# Changes to a minibinder against a bacterial cyclic nucleotide-binding domain-containing protein

The binder covered a largely hydrophobic patch of strands and loops on its target, a bacterial cyclic nucleotide-binding domain-containing protein. A glutamate sat at the edge of the patch, with a helical stretch alongside. All structures and binding outcomes here were computed, and none was measured in an experiment.

Target sequence: MQGTQGKAPESQTAQRQLQQAFPDFTEKEIAQLISYLEPRHFSRGETVWQQGDPMEYMGLLVAGVLVVKREGRFPGKNIILAILEKGSLFGEMAVAASHKHSVTIAAMEATQAYVLNSEKARQLFEQQPALAIKLLKKIVVVCGLRLQHTGSRLAELL

Starting binder, 63 residues: PSQELLEEVRKYVAKKYGVSEDKVVLVVNYGFDPYDPYASLWVFVTDKDGEDHFVMKLRVPKN

In silico complex, binder last:
């Protein structure tokens, strides 16, 4: 069978999904990033991690929906803090610090993500510093926007 | 979204689903585009067992 051999389906799939979900990264930057990432799938209702679990990776969400919750003041009762959709980061503190997760994350529907574990993050920082800086800048902007929105709501209540 | 809008949504959902207002959970997702004037409002209803069920998503002004 002599024909044109395309890229491997998994590589092409990851490239398209990540480009669509993260348009602020170029095609070349996504290609570089993929070599540090692993695909992860979560079924509807599946727990990504529990509050208190060790931080081991961050994720880049490309399809599906995650819910973020934590235990409130009453044991056994979780409060929904956030919803994460395509283009979201989660667990981003894993690239900066080694702490336990302060929240539980679970999938509301079938979800596809790509994960960057702490060791691969270190390799990315050493081997591709410009790309790593771009990723860190994105994390800072996302955290800043979340803080800005929370601060505005608090100011209105005080 | 404004407190007034949130109160209106809570009342509407409570009536629609036949539950008290304290069983309506509202979660705002602002997204990552600072120039988008809208956020997503995710609405859940808590059942008798304390489990939250998603019922609707609305696009709402950020302010």
């Amino acid at each position: 069978m002599q024909g044109t051999q395309g890229k491997a389906p998994e590589s092409q799939t990851a490239q398209r999904q990540l480009q669509q979900a993260f348009p602020d990264f170029t095609e070349k930057e996504i290609a570089q990033l993929i070599s540090y990432l692993e695909p992860r799938h979560f079924s509807r209702g599946e727990t990504v991690w529990q509050q208190g679990d060790p931080m081991e990776y961050m994720g880049l969400l490309v399809a599906g929906v995650l819910v973020v919750k934590r235990e409130g003041r009453f044991p056994g009762k979780n409060i929904i803090l956030a919803i994460l959709e395509k283009g979201s980061l989660f667990g981003e503190m894993a690239v900066a610090a080694s702490h336990k997760h302060s929240v539980t994350i679970a999938a509301m529907e079938a979800t596809q993500a790509y994960v960057l574990n702490s060791e691969k993050a270190r390799q990315l920082f050493e081997q591709q510093p410009a790309l790593a800086i771009k990723l860190l800048k994105k994390i800072v902007v996302v955290c800043g926007l979340r803080l800005q929105h929370t601060g505005s709501r608090l100011a209105e209540l005080l | 979204p404004s407190q007034e809008l949130l109160e209106e949504v809570r009342k509407y959902v409570a009536k629609k689903y036949g539950v008290s207002e304290d069983k309506v959970v509202l979660v705002v997702n602002y997204g990552f585009d600072p120039y988008d004037p809208y956020a997503s409002l995710w609405v859940f209803v808590t059942d008798k067992d304390g489990e939250d069920h998603f019922v609707m998503k609305l696009r709402v002004p950020k302010n």

Each candidate was made from the running best, initially the starting binder, and its changes were carried forward only if it did better.

## Tyr30 to Glu and Asp52 to Glu

Binder Tyr30, in a loop, lay against target His149, and binder Asp52, in strand 3, against target Ile80. For glutamate at both positions, predicted binding was lower.

The candidate could not be placed reliably, so its contacts were unknown. Losing the aromatic ring beside the histidine may have mattered, but the two changes could not be separated.

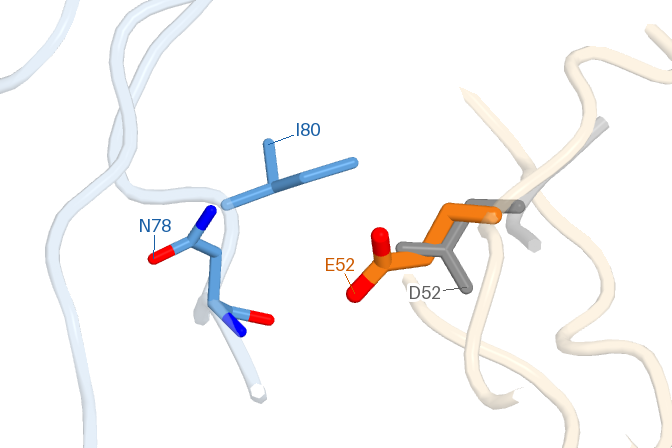
Binder Asp52 to Glu, with the old side chain in gray, the new one in orange, and target Asn78 and Ile80 in blue. The close-ups each come from a single predicted structure, whose polar contacts are dashed; the description keeps to bonds found in a majority of the models.

## Pro1 to Phe and Phe44 to Asp

Binder Pro1 had no lasting contact, while Phe44, in strand 2, rested on target Ile80, Ile83 and Met108. Next to the running best, this candidate was predicted to bind far worse.

No dependable bound arrangement emerged. The likelier cause was Asp44, since burying a charge against hydrophobic side chains strips away its water and offers no partner in return.

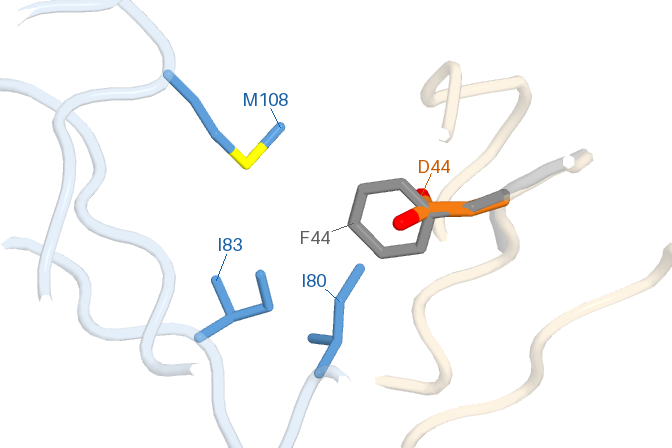
Binder Phe44 to Asp, laid onto the earlier design's pose, with target Ile80, Ile83 and Met108.

## Leu6 to Pro and Asp52 to Lys

Binder Leu6, in helix 1, grazed target Arg153, and binder Asp52 touched target Ile80. After these changes, the binder was expected to hold on more loosely than the running best.

Pro6 had no regular partner. Lys52 kept the Ile80 contact and hydrogen-bonded to the backbone of target Asn78, while binder Gln3 gained a hydrogen bond to target Glu156. Proline may have disturbed the helix enough to outweigh those gains.

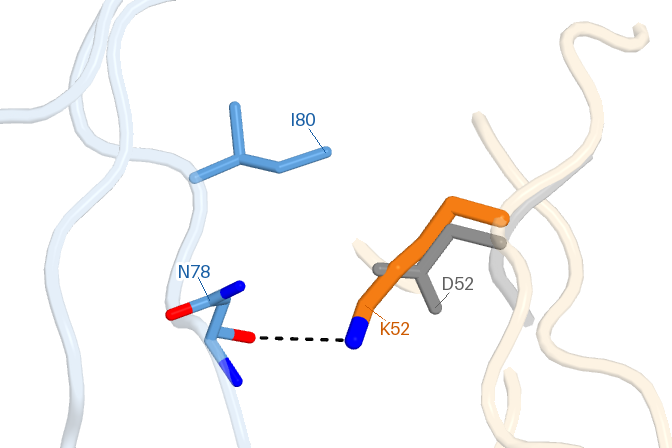
Binder Asp52 to Lys, with target Asn78 and Ile80.

## Asp36 to Asn and Trp42 to Tyr

Binder Asp36, in a loop, had no consistent contact, while Trp42, in strand 2, covered target Val65, Ile83, Glu85 and Met108. The changes appeared to leave predicted affinity higher, and both were carried forward.

Tyr42 kept those neighbours and added a hydrogen bond to target Glu85, as binder Asn29 lost its own to that residue. Asn36 remained unengaged. Tyrosine plausibly suited this spot by offering a ring to the hydrophobic patch and a hydroxyl to its charged edge, although removing the Asp36 charge may also have helped.

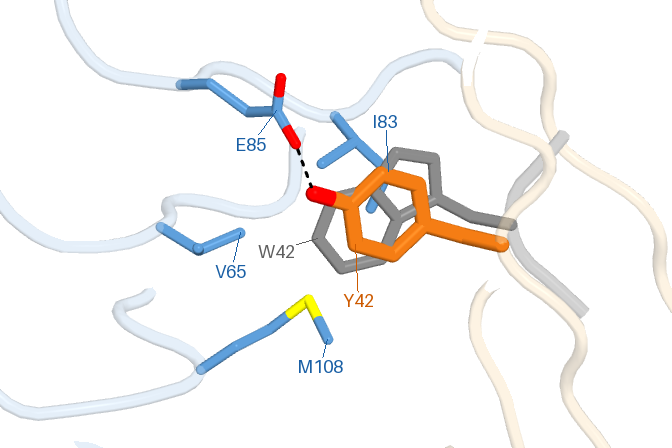
Binder Trp42 to Tyr, with target Val65, Ile83, Glu85 and Met108.

## Asn29 to Gly and Asp49 to Pro

Binder Asn29, in strand 1, hydrogen-bonded to the backbone of target Ile83 and touched Glu85. The binder's loop residue Asp49 brushed target Lys77. In predicted binding, this pair underperformed the running best.

Gly29 only skimmed its neighbours, and Pro49 still brushed Lys77. The binder shifted, its Tyr30 forming backbone hydrogen bonds with target Ile83, Glu85 and Ser88. These apparently did not compensate for thinner packing and, perhaps, a more flexible strand.

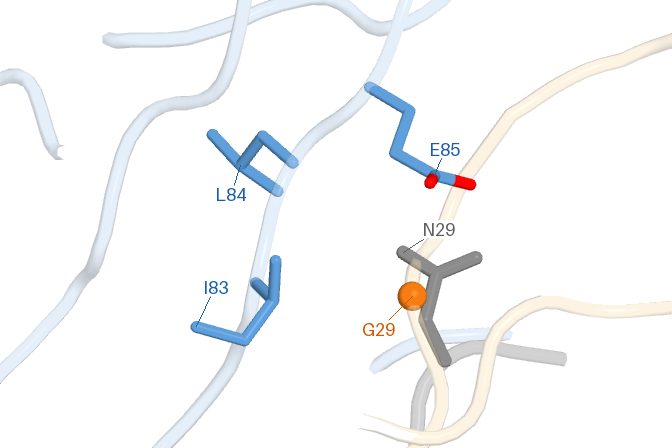
Binder Asn29 to Gly, with target Ile83, Leu84 and Glu85.

## Gln3 to Lys and Val27 to Leu

Binder Gln3, in helix 1, had no stable contact, while Val27, in strand 1, sat against target Ile80, Ala82 and Ile83. For these changes, computed binding was lower.

Lys3 found no partner. Leu27 added target Leu81 to the valine's contacts, and binder Phe32 reached target Pro23 and Lys86. The extra contacts did not explain the decline, though valine's greater preference for strands might have played a part.

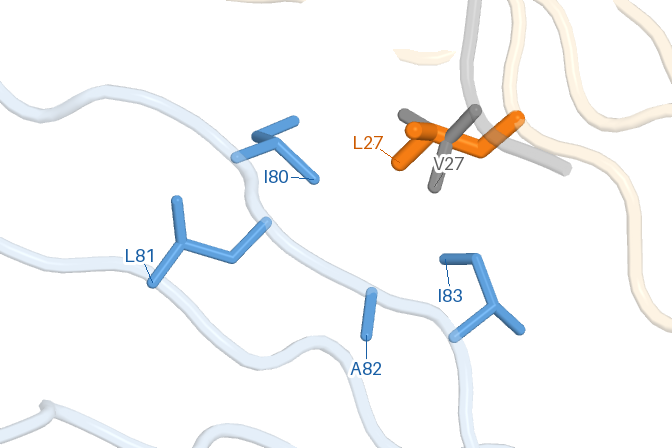
Binder Val27 to Leu, with target Ile80, Leu81, Ala82 and Ile83.

## Asn29 to Ala and Phe32 to Asp

Binder Asn29 still bonded to the backbone of target Ile83 and touched Glu85, while binder Phe32, in a loop, lay over target Gly87 and Ser88. Next to the running best, this candidate was predicted to bind better, and both changes were kept.

Ala29 nestled against Ile83 and Glu85, and binder Ser40 gained a hydrogen bond to that glutamate. Asp32 touched target Ser88 and Val142, hydrogen-bonded to the Leu89 backbone and formed a salt bridge with Arg146. The carboxylate probably satisfied polar groups that phenylalanine could not, though alanine may have shared the credit.

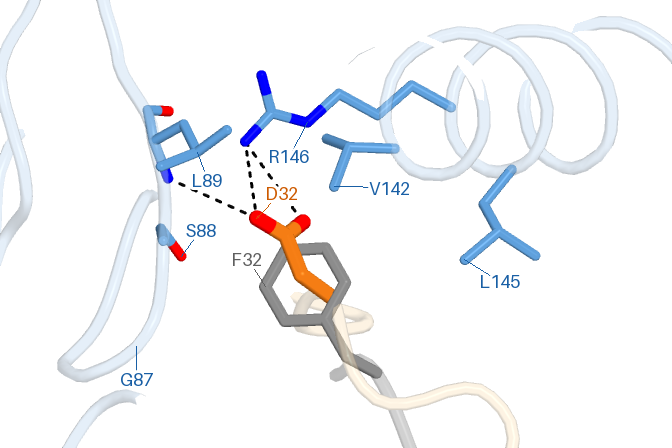
Binder Phe32 to Asp, with target Gly87, Ser88, Leu89, Val142, Leu145 and Arg146.

## Leu6 to Tyr and Pro34 to Trp

Binder Leu6 now had no persistent contact, and Pro34, in a loop, leaned on target Leu145. After these changes, the modelled binder held on more loosely than the running best.

Neither new ring engaged the target consistently. Losing the Leu145 contact, along with proline's stiffening of the loop, was a plausible cause.

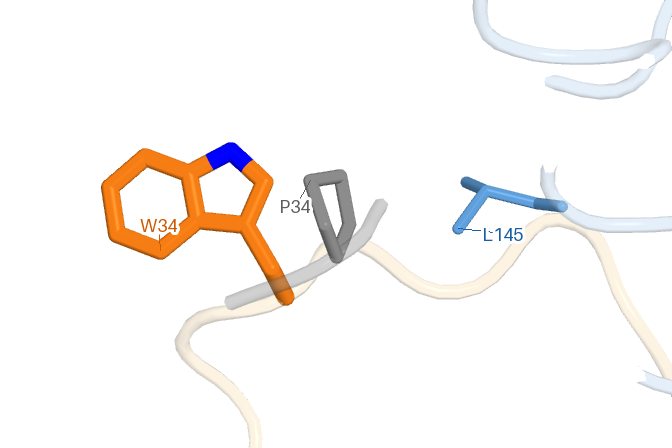
Binder Pro34 to Trp, with target Leu145.

## Ala29 to Met and Asp49 to Glu

Binder Ala29 touched target Ile83 and Glu85, and binder Asp49 shared a backbone hydrogen bond with target Lys77. The changes appeared to leave computed affinity much lower.

Met29 kept the same neighbours, but Glu49 lost its contact. Binder Ser40 also lost its bond to target Glu85, and binder Tyr42 its contact with target Val65. The longer methionine may have crowded the centre of the interface.

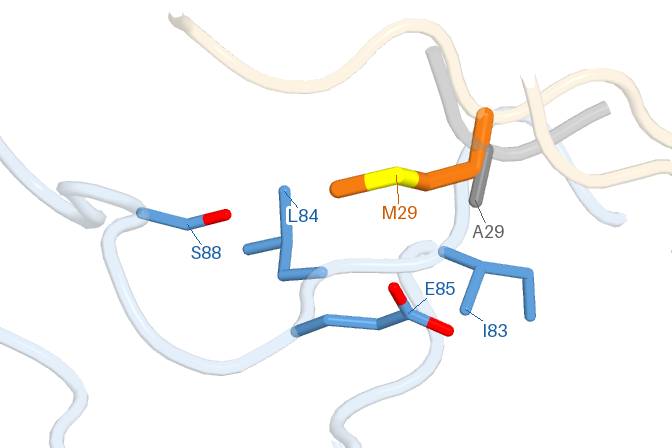
Binder Ala29 to Met, with target Ile83, Leu84, Glu85 and Ser88.

## Pro1 to Ser and Asp52 to Asn

Binder Pro1 had no regular partner, and Asp52 lay against target Ile80. In predicted binding, this pair roughly matched the running best and was not kept.

Ser1 stayed unengaged, and Asn52 preserved the Ile80 contact. That contact seemed not to require a negative charge.

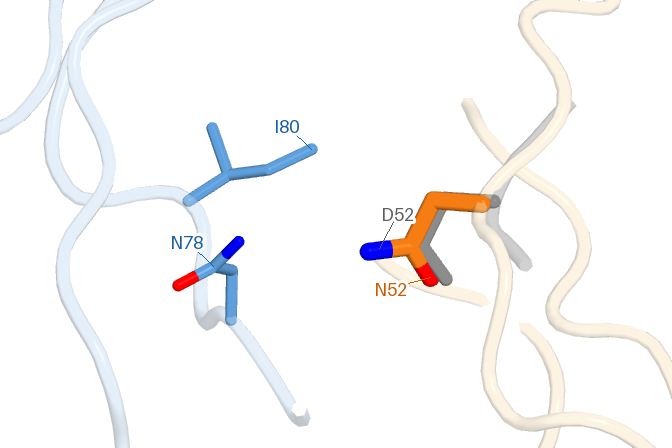
Binder Asp52 to Asn, with target Asn78 and Ile80.

## Gln3 to Lys and Ala29 to Asn

Binder Gln3 grazed target Glu156, and binder Ala29 sat against target Ile83 and Glu85. For these changes, predicted binding was lower.

Lys3 made no lasting contact, while the restored Asn29 kept alanine's neighbours and hydrogen-bonded to Glu85. A small side chain may have been worth more than that bond, but Lys3 had now appeared in two weaker candidates and could also have been responsible.

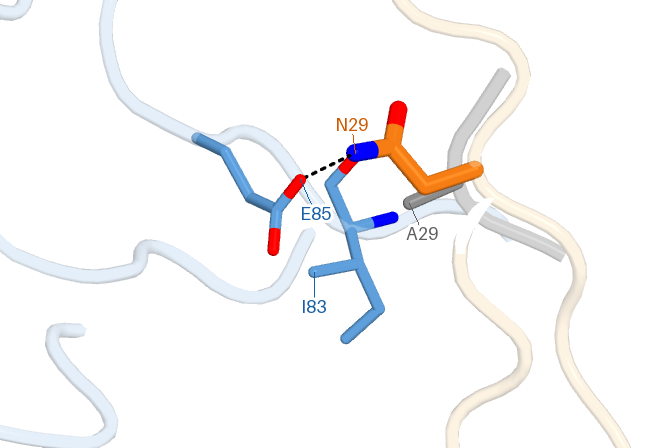
Binder Ala29 to Asn, with target Ile83 and Glu85.

## Asp32 to Ala and Tyr42 to Pro

Binder Asp32 engaged target Ser88, Leu89, Val142 and Arg146, while binder Tyr42 covered target Val65, Ile83 and Met108 and bonded to Glu85. Next to the running best, this candidate was computed to bind far worse.

Its position on the target was uncertain. Either change could have been the cause: alanine removed the carboxylate, and proline removed the ring and probably distorted strand 2.

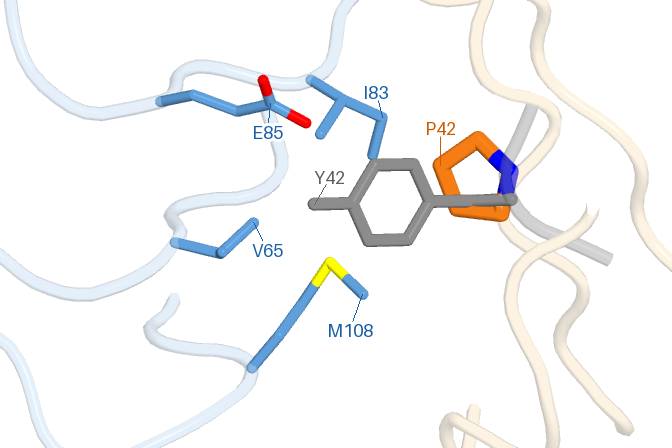
Binder Tyr42 to Pro, with target Val65, Ile83, Glu85 and Met108.

## Leu6 to Tyr and Lys57 to His

Binder Leu6 had no stable contact, while Lys57, in strand 3, formed a salt bridge with target Glu85. After these changes, the binder was predicted to hold on more loosely than the running best.

His57, shorter and mostly uncharged, only just reached Glu85. The lost salt bridge was the likely cost, although Tyr6, again without a partner, could not be ruled out.

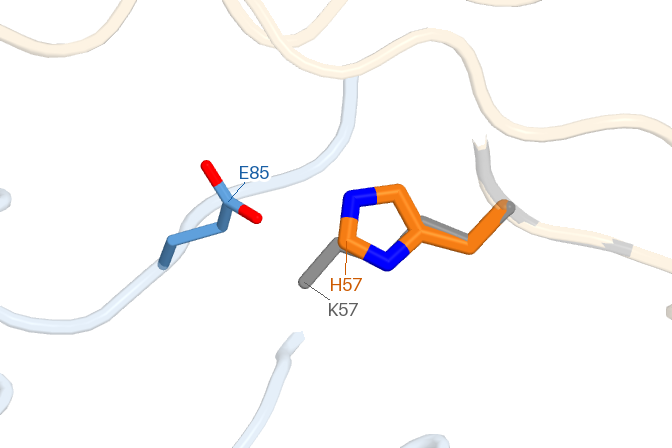
Binder Lys57 to His, with target Glu85.

## Ala29 to Leu and Asp32 to Asn

Binder Ala29 touched target Ile83 and Glu85. Binder Asp32, beside target Ser88 and Val142, bonded to Arg146 and the Leu89 backbone. The changes appeared to leave predicted affinity much lower.

No trustworthy complex was obtained. Leucine may have been too bulky, as methionine had seemed to be, and neutral asparagine could not supply a salt bridge.

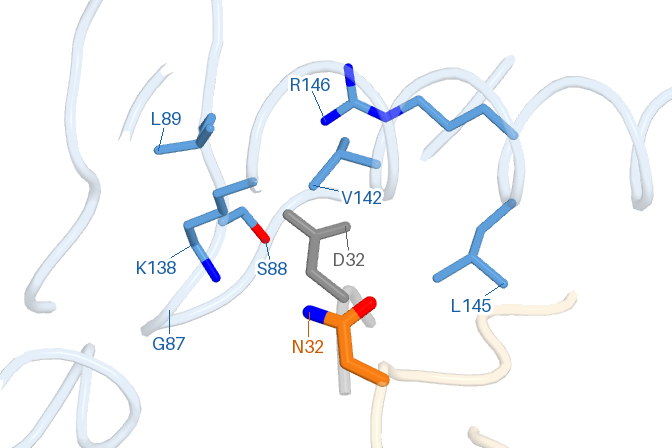
Binder Asp32 to Asn, with target Gly87, Ser88, Leu89, Lys138, Val142, Leu145 and Arg146.

## Asp33 to Asn and Phe54 to Pro

Binder Asp33, in a loop, had no consistent contact, and Phe54, in strand 3, rested on target Met108. In predicted binding, this pair outperformed the running best and was carried forward.

Asn33 remained unengaged, and Pro54 kept the Met108 contact. Elsewhere, binder Arg10 gained a salt bridge with target Glu156, and binder Leu26 a backbone hydrogen bond with target Arg153. The binder may have settled closer to the target's helical stretch, but which change prompted this was unclear.

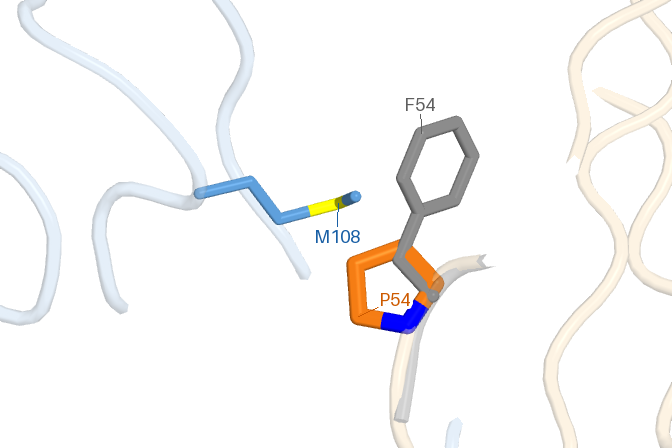
Binder Phe54 to Pro, with target Met108.

## Arg10 to Tyr and Tyr30 to Asn

Binder Arg10, in helix 1, paired with target Glu156, and binder Tyr30 lay against target His149. For these changes, modelled binding was lower.

Asn30 touched His149 and hydrogen-bonded to it, but Tyr10 had no regular partner, and binder Leu26 lost its bond to target Arg153. The new bond probably could not offset those losses and the missing ring at position 30.

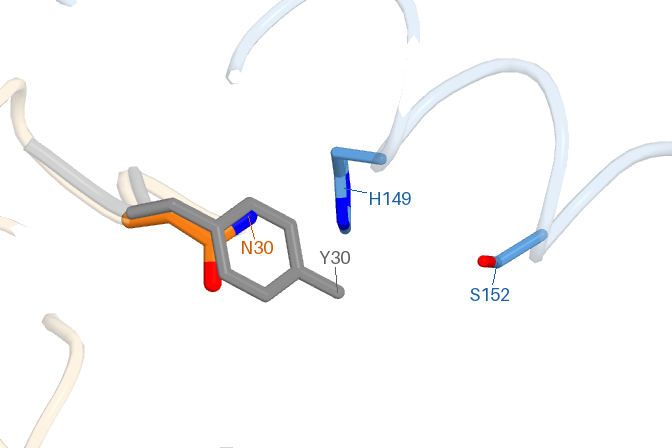
Binder Tyr30 to Asn, with target His149 and Ser152.

## Asp49 to Glu and Pro54 to Gln

Binder Asp49 brushed target Lys77, and binder Pro54 sat against target Met108. Next to the running best, this candidate was predicted to bind about equally well, and it was not kept.

Glu49 made a backbone hydrogen bond with Lys77, while Gln54 only skimmed Met108. Both positions may have been tolerant, or a small gain may have cancelled a small loss.

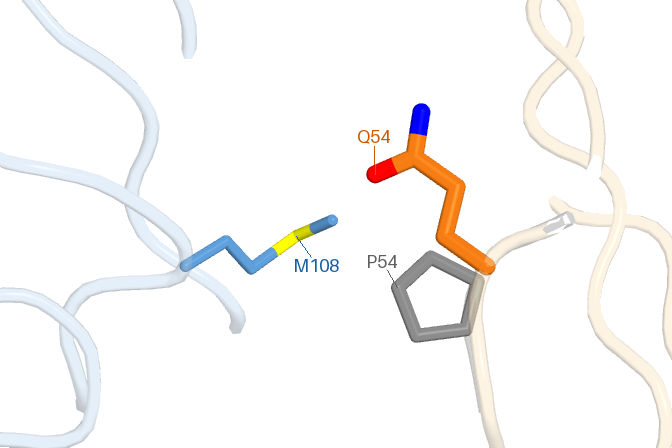
Binder Pro54 to Gln, with target Met108.

## Arg10 to Met and Tyr42 to Arg

Binder Arg10 paired with target Glu156, while binder Tyr42 covered target Val65, Ile83 and Met108 and bonded to Glu85. After these changes, the binder was expected to hold on far more loosely than the running best.

Met10 made no lasting contact. Arg42 kept Val65 and Ile83 and formed a salt bridge with Glu85, but lost Met108. Binder Lys57 lost its own bridge to that glutamate, Ala29 its contact with it, and Leu26 its bond to target Arg153. Arginine seemed to have displaced an existing partner while covering the patch less well, compounding the loss at position 10.

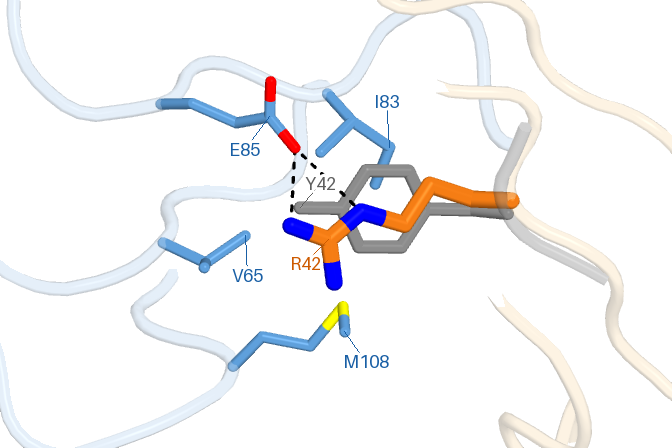
Binder Tyr42 to Arg, with target Val65, Ile83, Glu85 and Met108.

## The final design and what the predictions favored

The best design combined Asn29 to Ala, Phe32 to Asp, Asp33 to Asn, Asp36 to Asn, Trp42 to Tyr and Phe54 to Pro. It was predicted to bind far better than the starting binder, and its interface was modelled with confidence.

Final binder: PSQELLEEVRKYVAKKYGVSEDKVVLVVAYGDNPYNPYASLYVFVTDKDGEDHPVMKLRVPKN

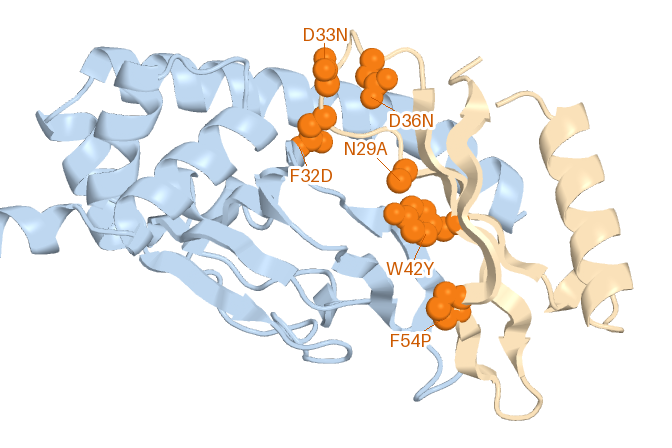
The whole final complex, with the target in pale blue, the binder in pale orange and the side chains that differ from the start as orange spheres.

Because changes came in pairs, the preferences of single positions remained inferences. The predictions favored hydrophobic cover for target Ile80, Ile83 and Met108, supplied by binder Val27, Phe44 and Tyr42, with a small alanine at position 29. They also favored polar partners around target Glu85: the hydroxyls of binder Ser40 and Tyr42 and the positive charge of Lys57.

Along the target's helical stretch, they favored binder Asp32 facing target Arg146, binder Arg10 facing target Glu156, and the rings of binder Tyr30 and Pro34 against target His149 and Leu145. Binder positions 49 and 54 seemed more forgiving, and position 52 accepted asparagine.

The predictions argued against a charge at binder position 42 or 44, glycine or a bulky side chain at 29, loss of the charge at 10, 32 or 57, and proline at 6 or 42.